A tyrosine on an exposed helix marked one end of the binding site on the target, a C-type lectin domain-containing protein from Drosophila. Every structure and binding effect described here came from computation alone, without measurement.

Target sequence: MFRLLVLICFLQLWSCQKTTEKYVVASFGKVNWFQAHQICHRSDMILATVTSYEQHVQVIRSIALNGHLLGYEGFWLGASNLADLKSWTWLGLGIPLGYKRWASDEPQSDLIGKEGCMVLGLDTSWYSVDCRSEYYFICERQCNSTKSLEPLYI

Starting binder sequence: NKEDKEEAADQLLKIVRFLFALIKEVRRRIDNGDGDDEEDEEIIQALQDLIKAIFDAIDEVLQQ

Backbone model:
């Protein structure tokens, strides 16, 4: 029993570190941003975050590996301005955007003071769109997430 | 240095973006019933194989 549990934990860490499966492209159908957030969380994941060039490469690679979805216009990511209708944050991490890959003229000024959610386009750039629009979406696995749920007392 | 590696990888990513656009156009042909679907699926597979090879090159550039 104990050796099996250790092996399962190691395999989870190995999967997260060895492969590009950090990102999971949801192929069910198009949903709004709030539904996408809920679906990722039901699977113990978050809506995808992109905080470095390496993650930018990884998330695009995950789309390419799901080639049947390449005919579509974009995929939800886990950023929005919903907290103050101005500042963009990664919901699952609770931090502001640092690394940025906005398309030209994005986020558009006509969305200032309005709710906006982030879509990754097939041109690999970010777009601000209405959060009630429907897109496919990308979830992100959190390495060591099961460790954060364990009791922390000795 | 890291900035040079990322710039080189970004040039390869520009090729990936172009290949995405080609795949989208070929899929539009299939969806509209234009041309030969079997040939078009072979083209899409070749483009996907090329994209995979480009990501392998990106991995090598970023690890140097």
């Amino acid at each position: 029993m104990f050796r099996l549990l250790v092996l399962i934990c190691f395999l989870q860490l190995w999967s997260c570190q060895k492969t590009t499966e950090k990102y999971v492209v949801a192929s069910f159908g198009k949903v709004n941003w709030f539904q996408a957030h809920q679906i990722c969380h039901r699977s113990d994941m978050i809506l995808a975050t992109v905080t470095s060039y390496e993650q930018h490469v990884q998330v695009i690679r995950s789309i390419a590996l799901n080639g049947h979805l390449l005919g579509y216009e974009g995929f939800w990511l886990g950023a929005s301005n919903l907290a103050d209708l101005k500042s963009w944050t990664w919901l699952g991490l609770g931090i502001p955007l640092g690394y940025k890959r906005w398309a030209s003229d994005e986020p558009q000024s006509d969305l200032i003071g309005k709710e906006g959610c982030m879509v990754l386009g097939l041109d690999t750039s970010w777009y601000s769109v209405d959060c009630r629009s429907e897109y496919y979406f990308i979830c992100e696995r959190q390495c060591n997430s099961t460790k954060s749920l364990e009791p922390l007392y000795i | 240095n890291k900035e040079d590696k990322e710039e080189a990888a970004d040039q390869l990513l520009k090729i990936v973006r172009f290949l995405f656009a080609l795949i989208k156009e070929v899929r539009r042909r299939i969806d509209n019933g234009d041309g030969d679907d079997e040939e078009d699926e072979e083209i899409i597979q070749a483009l996907q194989d090329l994209i995979k090879a480009i990501f392998d090159a990106i991995d090598e550039v970023l690890q140097q």

The 64-residue minibinder laid two helices across the site. The first ran from that tyrosine, the target's Tyr53, to a loop bearing Leu70, while the second covered the target's Val57, Ile60 and Arg61. Each candidate was made by editing the best binder so far, called the template.

## Candidate 1: Lys52Leu

Lys52, on the binder's second helix, had no lasting contact with the target. Carrying Lys52Leu, the binder was predicted to attach more firmly, and this candidate became the template. Leucine rested against the target's Ala64 and Leu65, and binder Gln48 gained a hydrogen bond to the Ala64 backbone. A nonpolar side chain probably suited this hydrophobic patch better than a charged one.

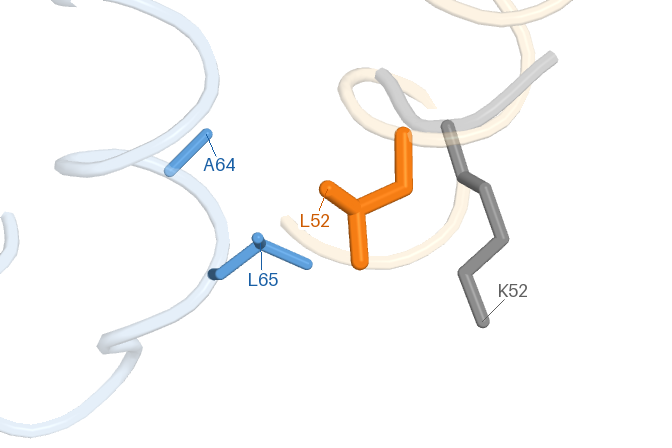
Lys52Leu, with the old side chain in gray, the new one in orange, and the target's Ala64 and Leu65 in blue. Only one of the repeated predictions is pictured each time, with dashes for its possible hydrogen bonds; some don't hold up in repeat predictions, and the text doesn't count them.

## Candidate 2: Leu13Val, Asp31Met and Phe55Glu

On the first helix, Leu13 grazed the target's Tyr53, His56 and Ile60, and Asp31 grazed its Tyr72. On the second, Phe55 covered the target's Val57, Ile60, Arg61 and Ala64. The computed result of the three edits was a large loss of binding. No reliable bound arrangement emerged. Placing glutamate against a largely hydrophobic surface was a plausible cause, although it was not tested alone.

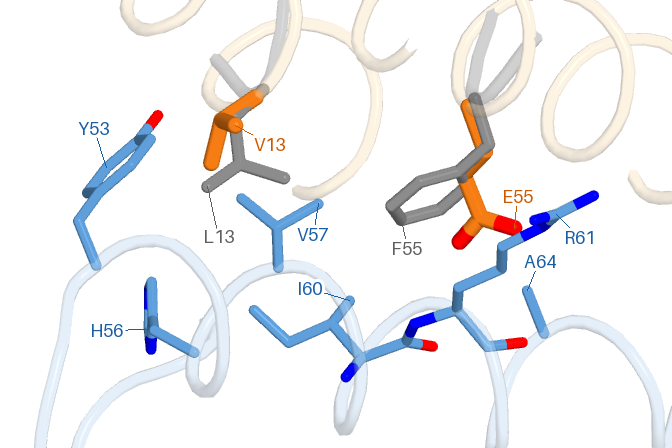
Phe55Glu and Leu13Val, superimposed on the template's pose, near the target's Tyr53, Val57, Ile60 and Arg61.

## Candidate 3: Lys2Arg, Phe20Leu and Gln48Lys

In the first helix, Lys2 brushed the target's Glu54, and Phe20 lay among its Ile60, Ala64, Leu70 and Leu122. Gln48 bonded to the target's backbone at Ala64. After these edits, the complex was expected to form far less readily. Leu20 reached only the target's Leu69, Lys48 made glancing contacts, Arg2 held none, and binder Leu52 left target Ala64. Both the lost aromatic packing and the lost hydrogen bond may have contributed.

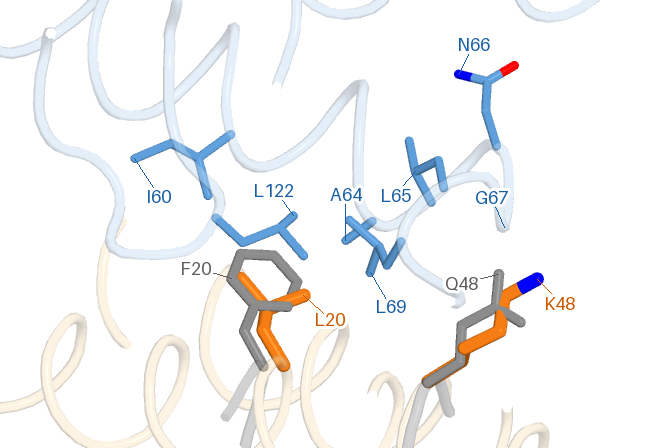
Phe20Leu and Gln48Lys beside the target's Ile60, Ala64, Leu65, Leu69 and Leu122.

## Candidate 4: Glu6Arg

Glu6, early in the first helix, leaned on the target's Tyr53 near the like charge of its Glu54. With Glu6Arg, the binder was predicted to attach about as firmly, and the template stayed. Arginine kept the tyrosine contact and formed a salt bridge with Glu54. Exposed ion pairs often yield little because water competes for both partners, which might have applied here.

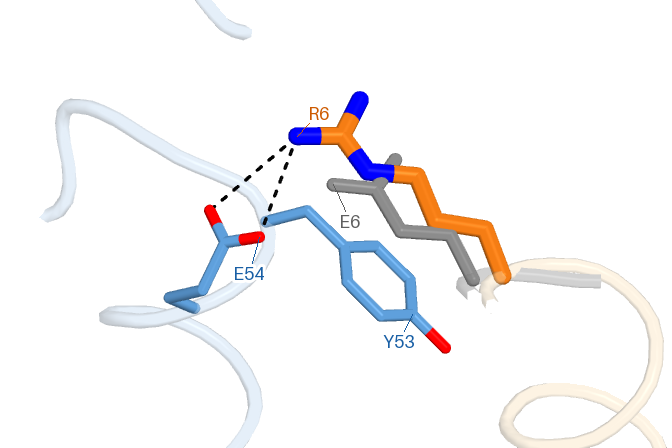
Glu6Arg next to the target's Tyr53 and Glu54.

## Candidate 5: Lys2Arg and Asp34Glu

Lys2 only skimmed the target's Glu54, and Asp34, in the binder's loop, had no regular partner. Taking on both edits produced essentially no change in modelled binding, so the pair was set aside. Neither new side chain engaged the target steadily, as seemed reasonable for charge-preserving edits at the margins.

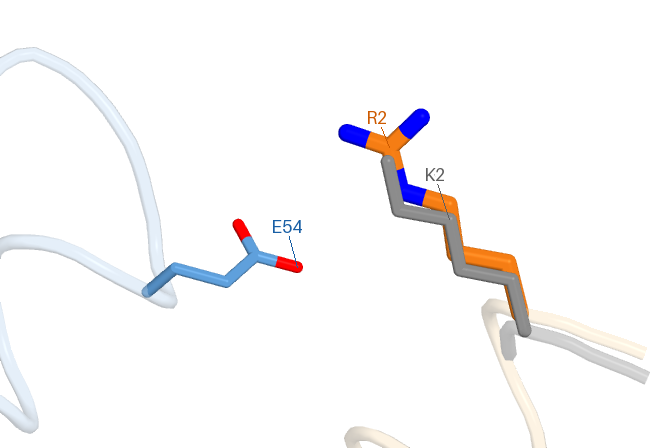
Lys2Arg shown with the target's Glu54.

## Candidate 6: Val16Met and Phe20Trp

Val16 lightly touched the target's Ile60, one helical turn from the hydrophobic seat of binder Phe20. With both side chains enlarged, the complex was predicted to form less readily. Met16 made only faint contacts. Trp20 met the target's Ile63 and Leu122 but gave up Ile60, Ala64 and Leu70, and binder Gln48 lost its hydrogen bond. The larger ring may have fitted poorly, though methionine could have shared the blame.

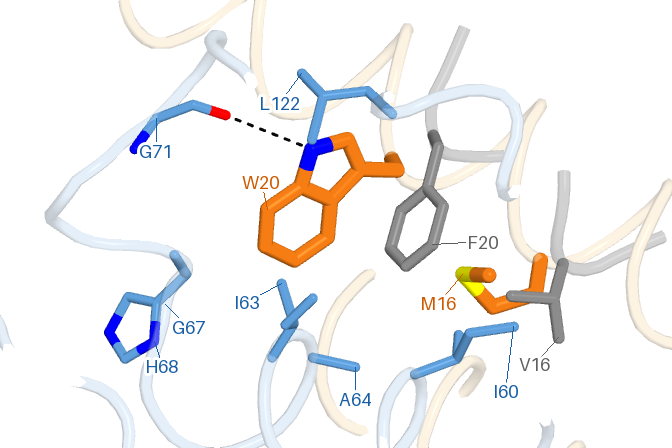
Phe20Trp and Val16Met among the target's Ile60, Ile63, Ala64 and Leu122.

## Candidate 7: Lys2Arg, Phe55Leu and Val61Ile

Lys2 lay just within reach of the target's Glu54, Phe55 spanned the target helix from Val57 to Ala64, and binder Val61 made no stable contact. Carrying these edits, the binder was expected to hold more firmly, and all three entered the template.

Leu55 kept the packing against the target's Val57, Ile60 and Arg61 and added a backbone hydrogen bond to Arg61. Arg2 now formed a salt bridge with Glu54, binder Phe20 reached target Thr124, and Ile61 remained unengaged. Leucine evidently sufficed on this hydrophobic surface, but the gain could not be assigned to one edit.

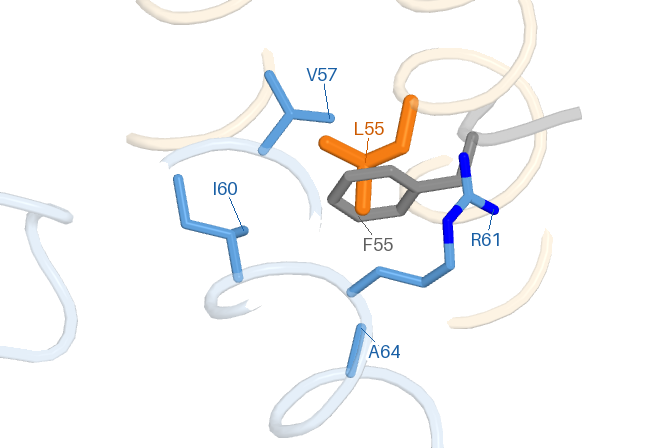
Phe55Leu against the target's Val57, Ile60, Arg61 and Ala64.

## Candidate 8: Ile23Ala and Asp59Ser

Ile23, on the first helix, touched the target's Leu70, while Asp59, on the second, paired with its Arg61. The predicted result of both edits was improved binding, and they were carried forward.

Ala23 still met Leu70. Ser59 surrendered the salt bridge, and binder Leu55 lost its hydrogen bond. However, the binder's Lys24 and Arg27 gained packing against the target's Leu122 and His68, respectively, and Gln48 bonded to the target's Leu65 backbone. Smaller side chains perhaps let the binder settle closer to the target's loops.

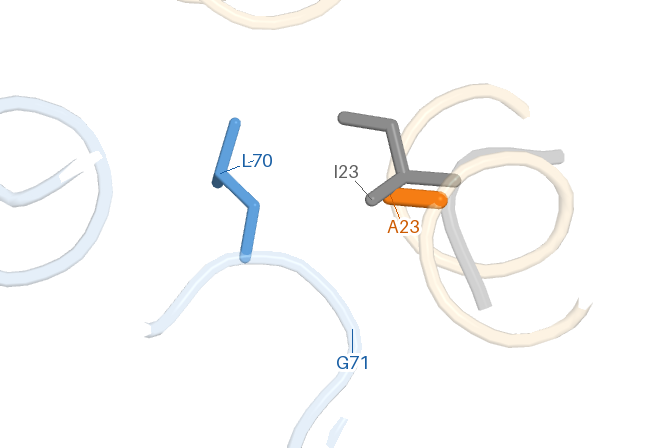
Ile23Ala beside the target's Leu70 and Gly71.

## Candidate 9: Asp56Thr

Asp56, on the second helix, formed the remaining salt bridge to the target's Arg61. After Asp56Thr, the complex was computed to form about as readily, and the template was retained. Threonine scarcely reached Arg61, suggesting that the ion pair had contributed little.

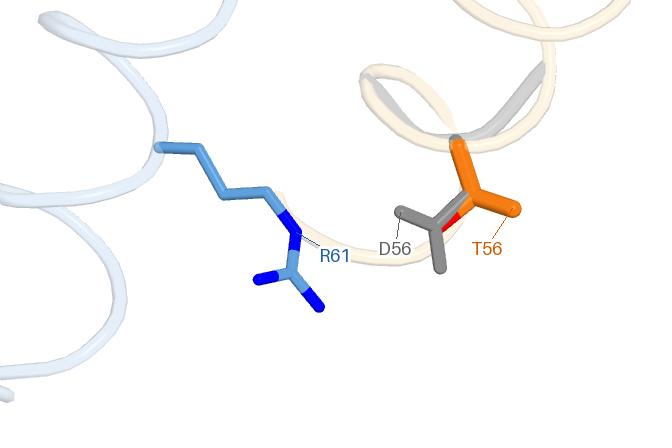
Asp56Thr near the target's Arg61.

## Candidate 10: Leu13Phe, Arg17Asn and Gln48Ile

Leu13 made only light contacts, whereas neighboring Arg17 hydrogen-bonded to the target's Thr124 and Asp123 backbone. Gln48 bonded to the target's backbone at Ala64 and Leu65. Bearing all three edits, the binder was predicted to attach far less firmly. Phe13 gained packing against the target's Tyr53, Val57 and Thr124, but Asn17 and Ile48 made none of the former hydrogen bonds. Added hydrophobic contact apparently could not replace those polar anchors.

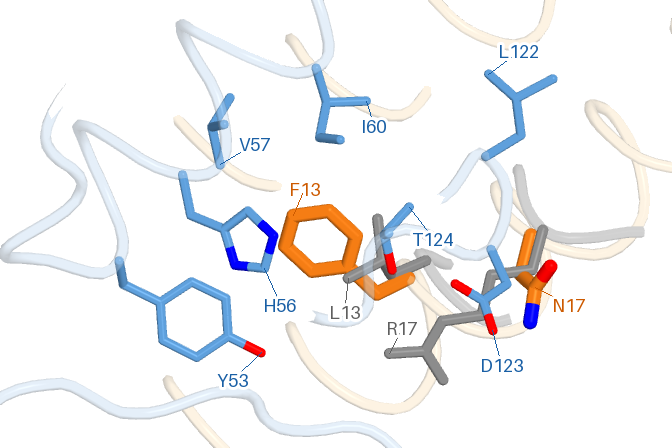
Leu13Phe and Arg17Asn with the target's Tyr53, Val57, Asp123 and Thr124.

## Candidate 11: Glu6Asp and Ser59His

Glu6 rested on the target's Tyr53, and Ser59 grazed its Val57. Adopting both edits brought a loss of modelled binding. Neither replacement held a contact, and the binder's Leu55 and Arg27 lost packing against the target's Val57 and His68, respectively. Aspartate may have been too short to reach the tyrosine, as glutamate and arginine both had, although histidine's effect was not separated.

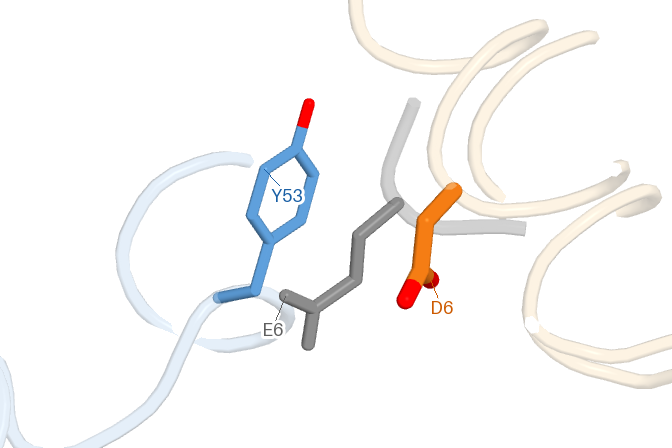
Glu6Asp beside the target's Tyr53.

## Candidate 12: Leu52Ile

Leu52 sat against the target's Ala64 and Leu65. With Leu52Ile, the complex was expected to form about as readily, so leucine stayed. Isoleucine covered the same residues, implying that aliphatic character mattered more here than the position of the branch.

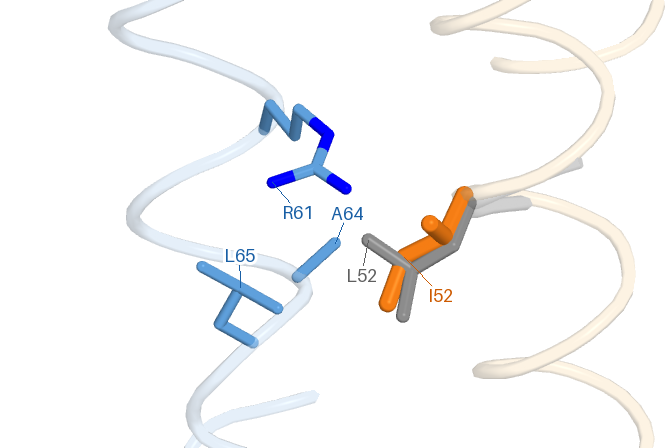
Leu52Ile with the target's Arg61, Ala64 and Leu65.

## Candidate 13: Arg27Val and Leu52Tyr

Arg27, late in the first helix, hydrogen-bonded to the target's backbone at Gly67 and Leu70 and lay against its His68 and Tyr72. Leu52 covered the target's Ala64 and Leu65. Carrying both edits, the binder was predicted to hold much less firmly. Val27 merely touched Leu70, Tyr52 shifted from Ala64 toward target Arg61, and the binder's Phe20 and Ala23 lost Leu70. Valine's inability to bond to the loop probably mattered, as might tyrosine's bulk.

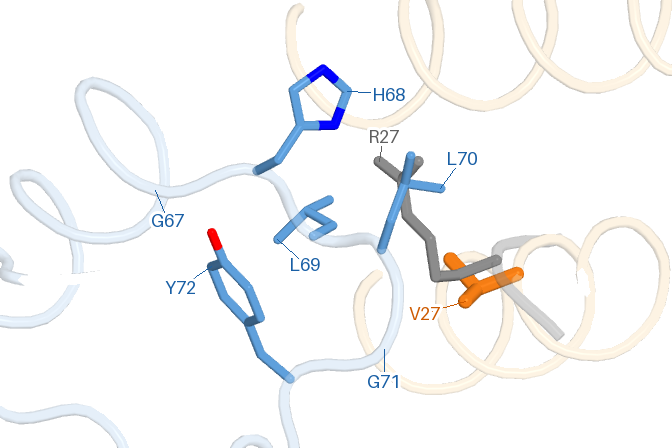
Arg27Val beside the target's Gly67, His68, Leu70 and Tyr72.

## Candidate 14: Arg17Leu and Leu62Val

Arg17 bonded to the target's Asp123 and Thr124, close to the like charge of its Arg101. Leu62, late in the second helix, contacted the target's Tyr53 and Glu54. The computed result of the two edits was a large loss of binding. Leu17 packed without hydrogen bonds, Val62 kept only Tyr53, and the binder's Arg2, Glu6 and Asp10 each lost an interaction with Tyr53 or Glu54. Either edit could have outweighed any relief of charge repulsion.

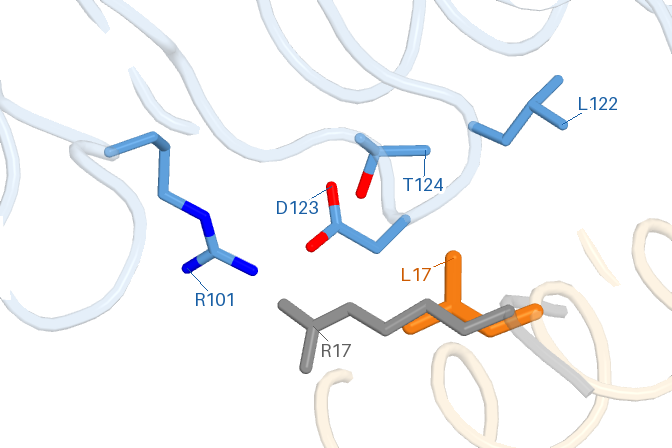
Arg17Leu near the target's Arg101, Leu122, Asp123 and Thr124.

## Candidate 15: Arg2Lys, Arg27Gln and Ala53Gly

Arg2 paired with the target's Glu54, Arg27 gripped its backbone at Gly67 and Leu70, and binder Ala53 had no persistent contact. After these edits, the complex was predicted to form less readily. Lys2 lost the salt bridge, Gln27 only brushed target Gly71, and binder Asp31 lost a hydrogen bond to target Tyr72. Glutamine likely lacked arginine's reach, and glycine may also have loosened the second helix.

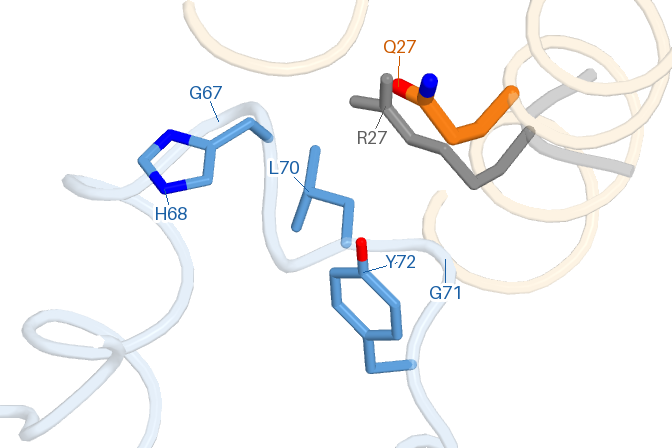
Arg27Gln with the target's Gly67, His68, Leu70, Gly71 and Tyr72.

## Candidate 16: Leu62Asp

Leu62 lay against the target's Tyr53 and Glu54. Carrying Leu62Asp alone, the binder was expected to attach far less firmly. Aspartate lost that packing and placed a negative charge beside Glu54. The binder's Arg2, Glu6 and Asp10 again lost interactions, although its Ala9 and Leu13 gained some with Tyr53. Repulsion and lost hydrophobic cover probably unsettled this end of the interface.

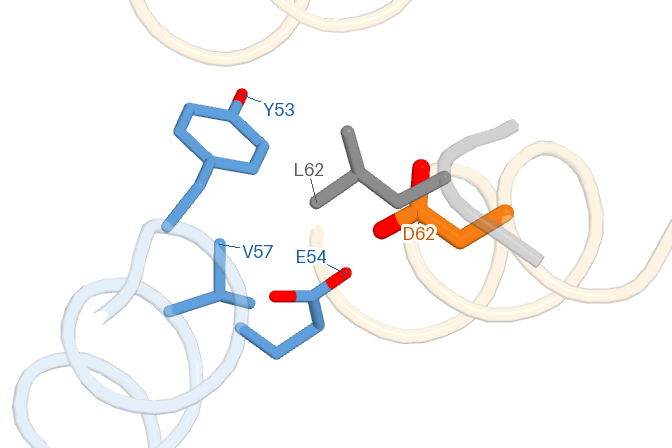
Leu62Asp near the target's Tyr53, Glu54 and Val57.

## Candidate 17: Ala23Val, Arg27Gln and Gln48Leu

Ala23 touched the target's Leu70, while Arg27 and Gln48 bonded to the target's backbone in the same region. Taking on all three edits gave a large predicted loss of binding. Val23 only grazed target Tyr72, Gln27 rested on that ring, and Leu48 met the target's Ala64 and His68. The backbone hydrogen bonds disappeared, and binder Phe20 lost Leu70. Missing polar anchors, perhaps with crowding by valine, offered a likely explanation.

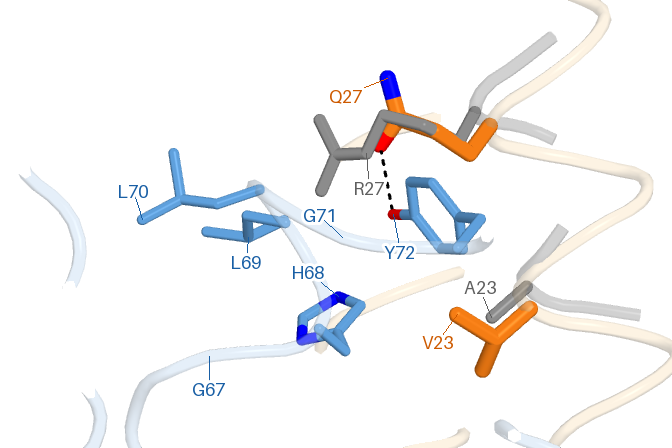
Arg27Gln and Ala23Val along the target's Gly67 to Tyr72.

## The resulting design

Candidate 8 was the best overall and was predicted to bind far better than the starting design, with a confidently modelled interface. It carried Lys2Arg, Ile23Ala, Lys52Leu, Phe55Leu, Asp59Ser and Val61Ile.

Final binder sequence: NREDKEEAADQLLKIVRFLFALAKEVRRRIDNGDGDDEEDEEIIQALQDLILAILDAISEILQQ

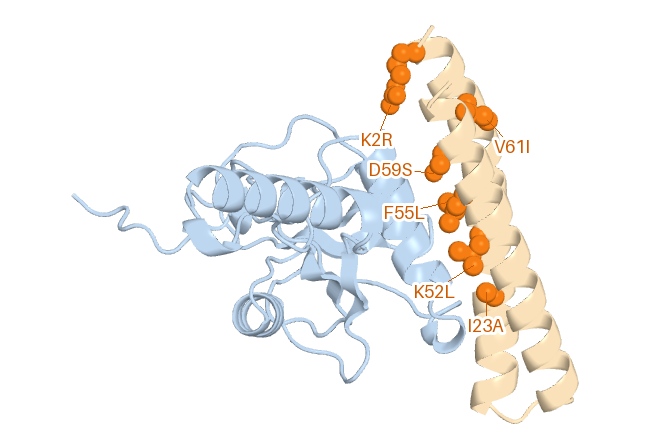
The whole final complex, with the target in pale blue, the binder in pale orange, and side chains that differ from the start as orange spheres.

The predictions favored a hydrophobic stripe along the target helix. On the binder, this meant Leu62 against the target's Tyr53 and Glu54, Leu55 over its Val57 and Ile60, and leucine or isoleucine at position 52 against its Ala64 and Leu65. Binder Phe20 bridged that helix and the adjoining loops, with a small Ala23 nearby.

Around the stripe, they favored polar side chains able to reach the target's backbone: Arg17 to Asp123, Arg27 to Gly67 and Leu70, and Gln48 to Ala64 and Leu65. The binder's Asp10 and a long side chain at position 6 held the target's Tyr53. The preferences at positions 52 and 62 were the clearest, since most others rested on combined edits.

Adding or removing a salt bridge at binder positions 6 and 56 made little computed difference. The predictions disfavored acidic residues in the hydrophobic stripe, combinations that resized Phe20, and combinations that traded hydrogen bonds to the target's backbone for nonpolar contact.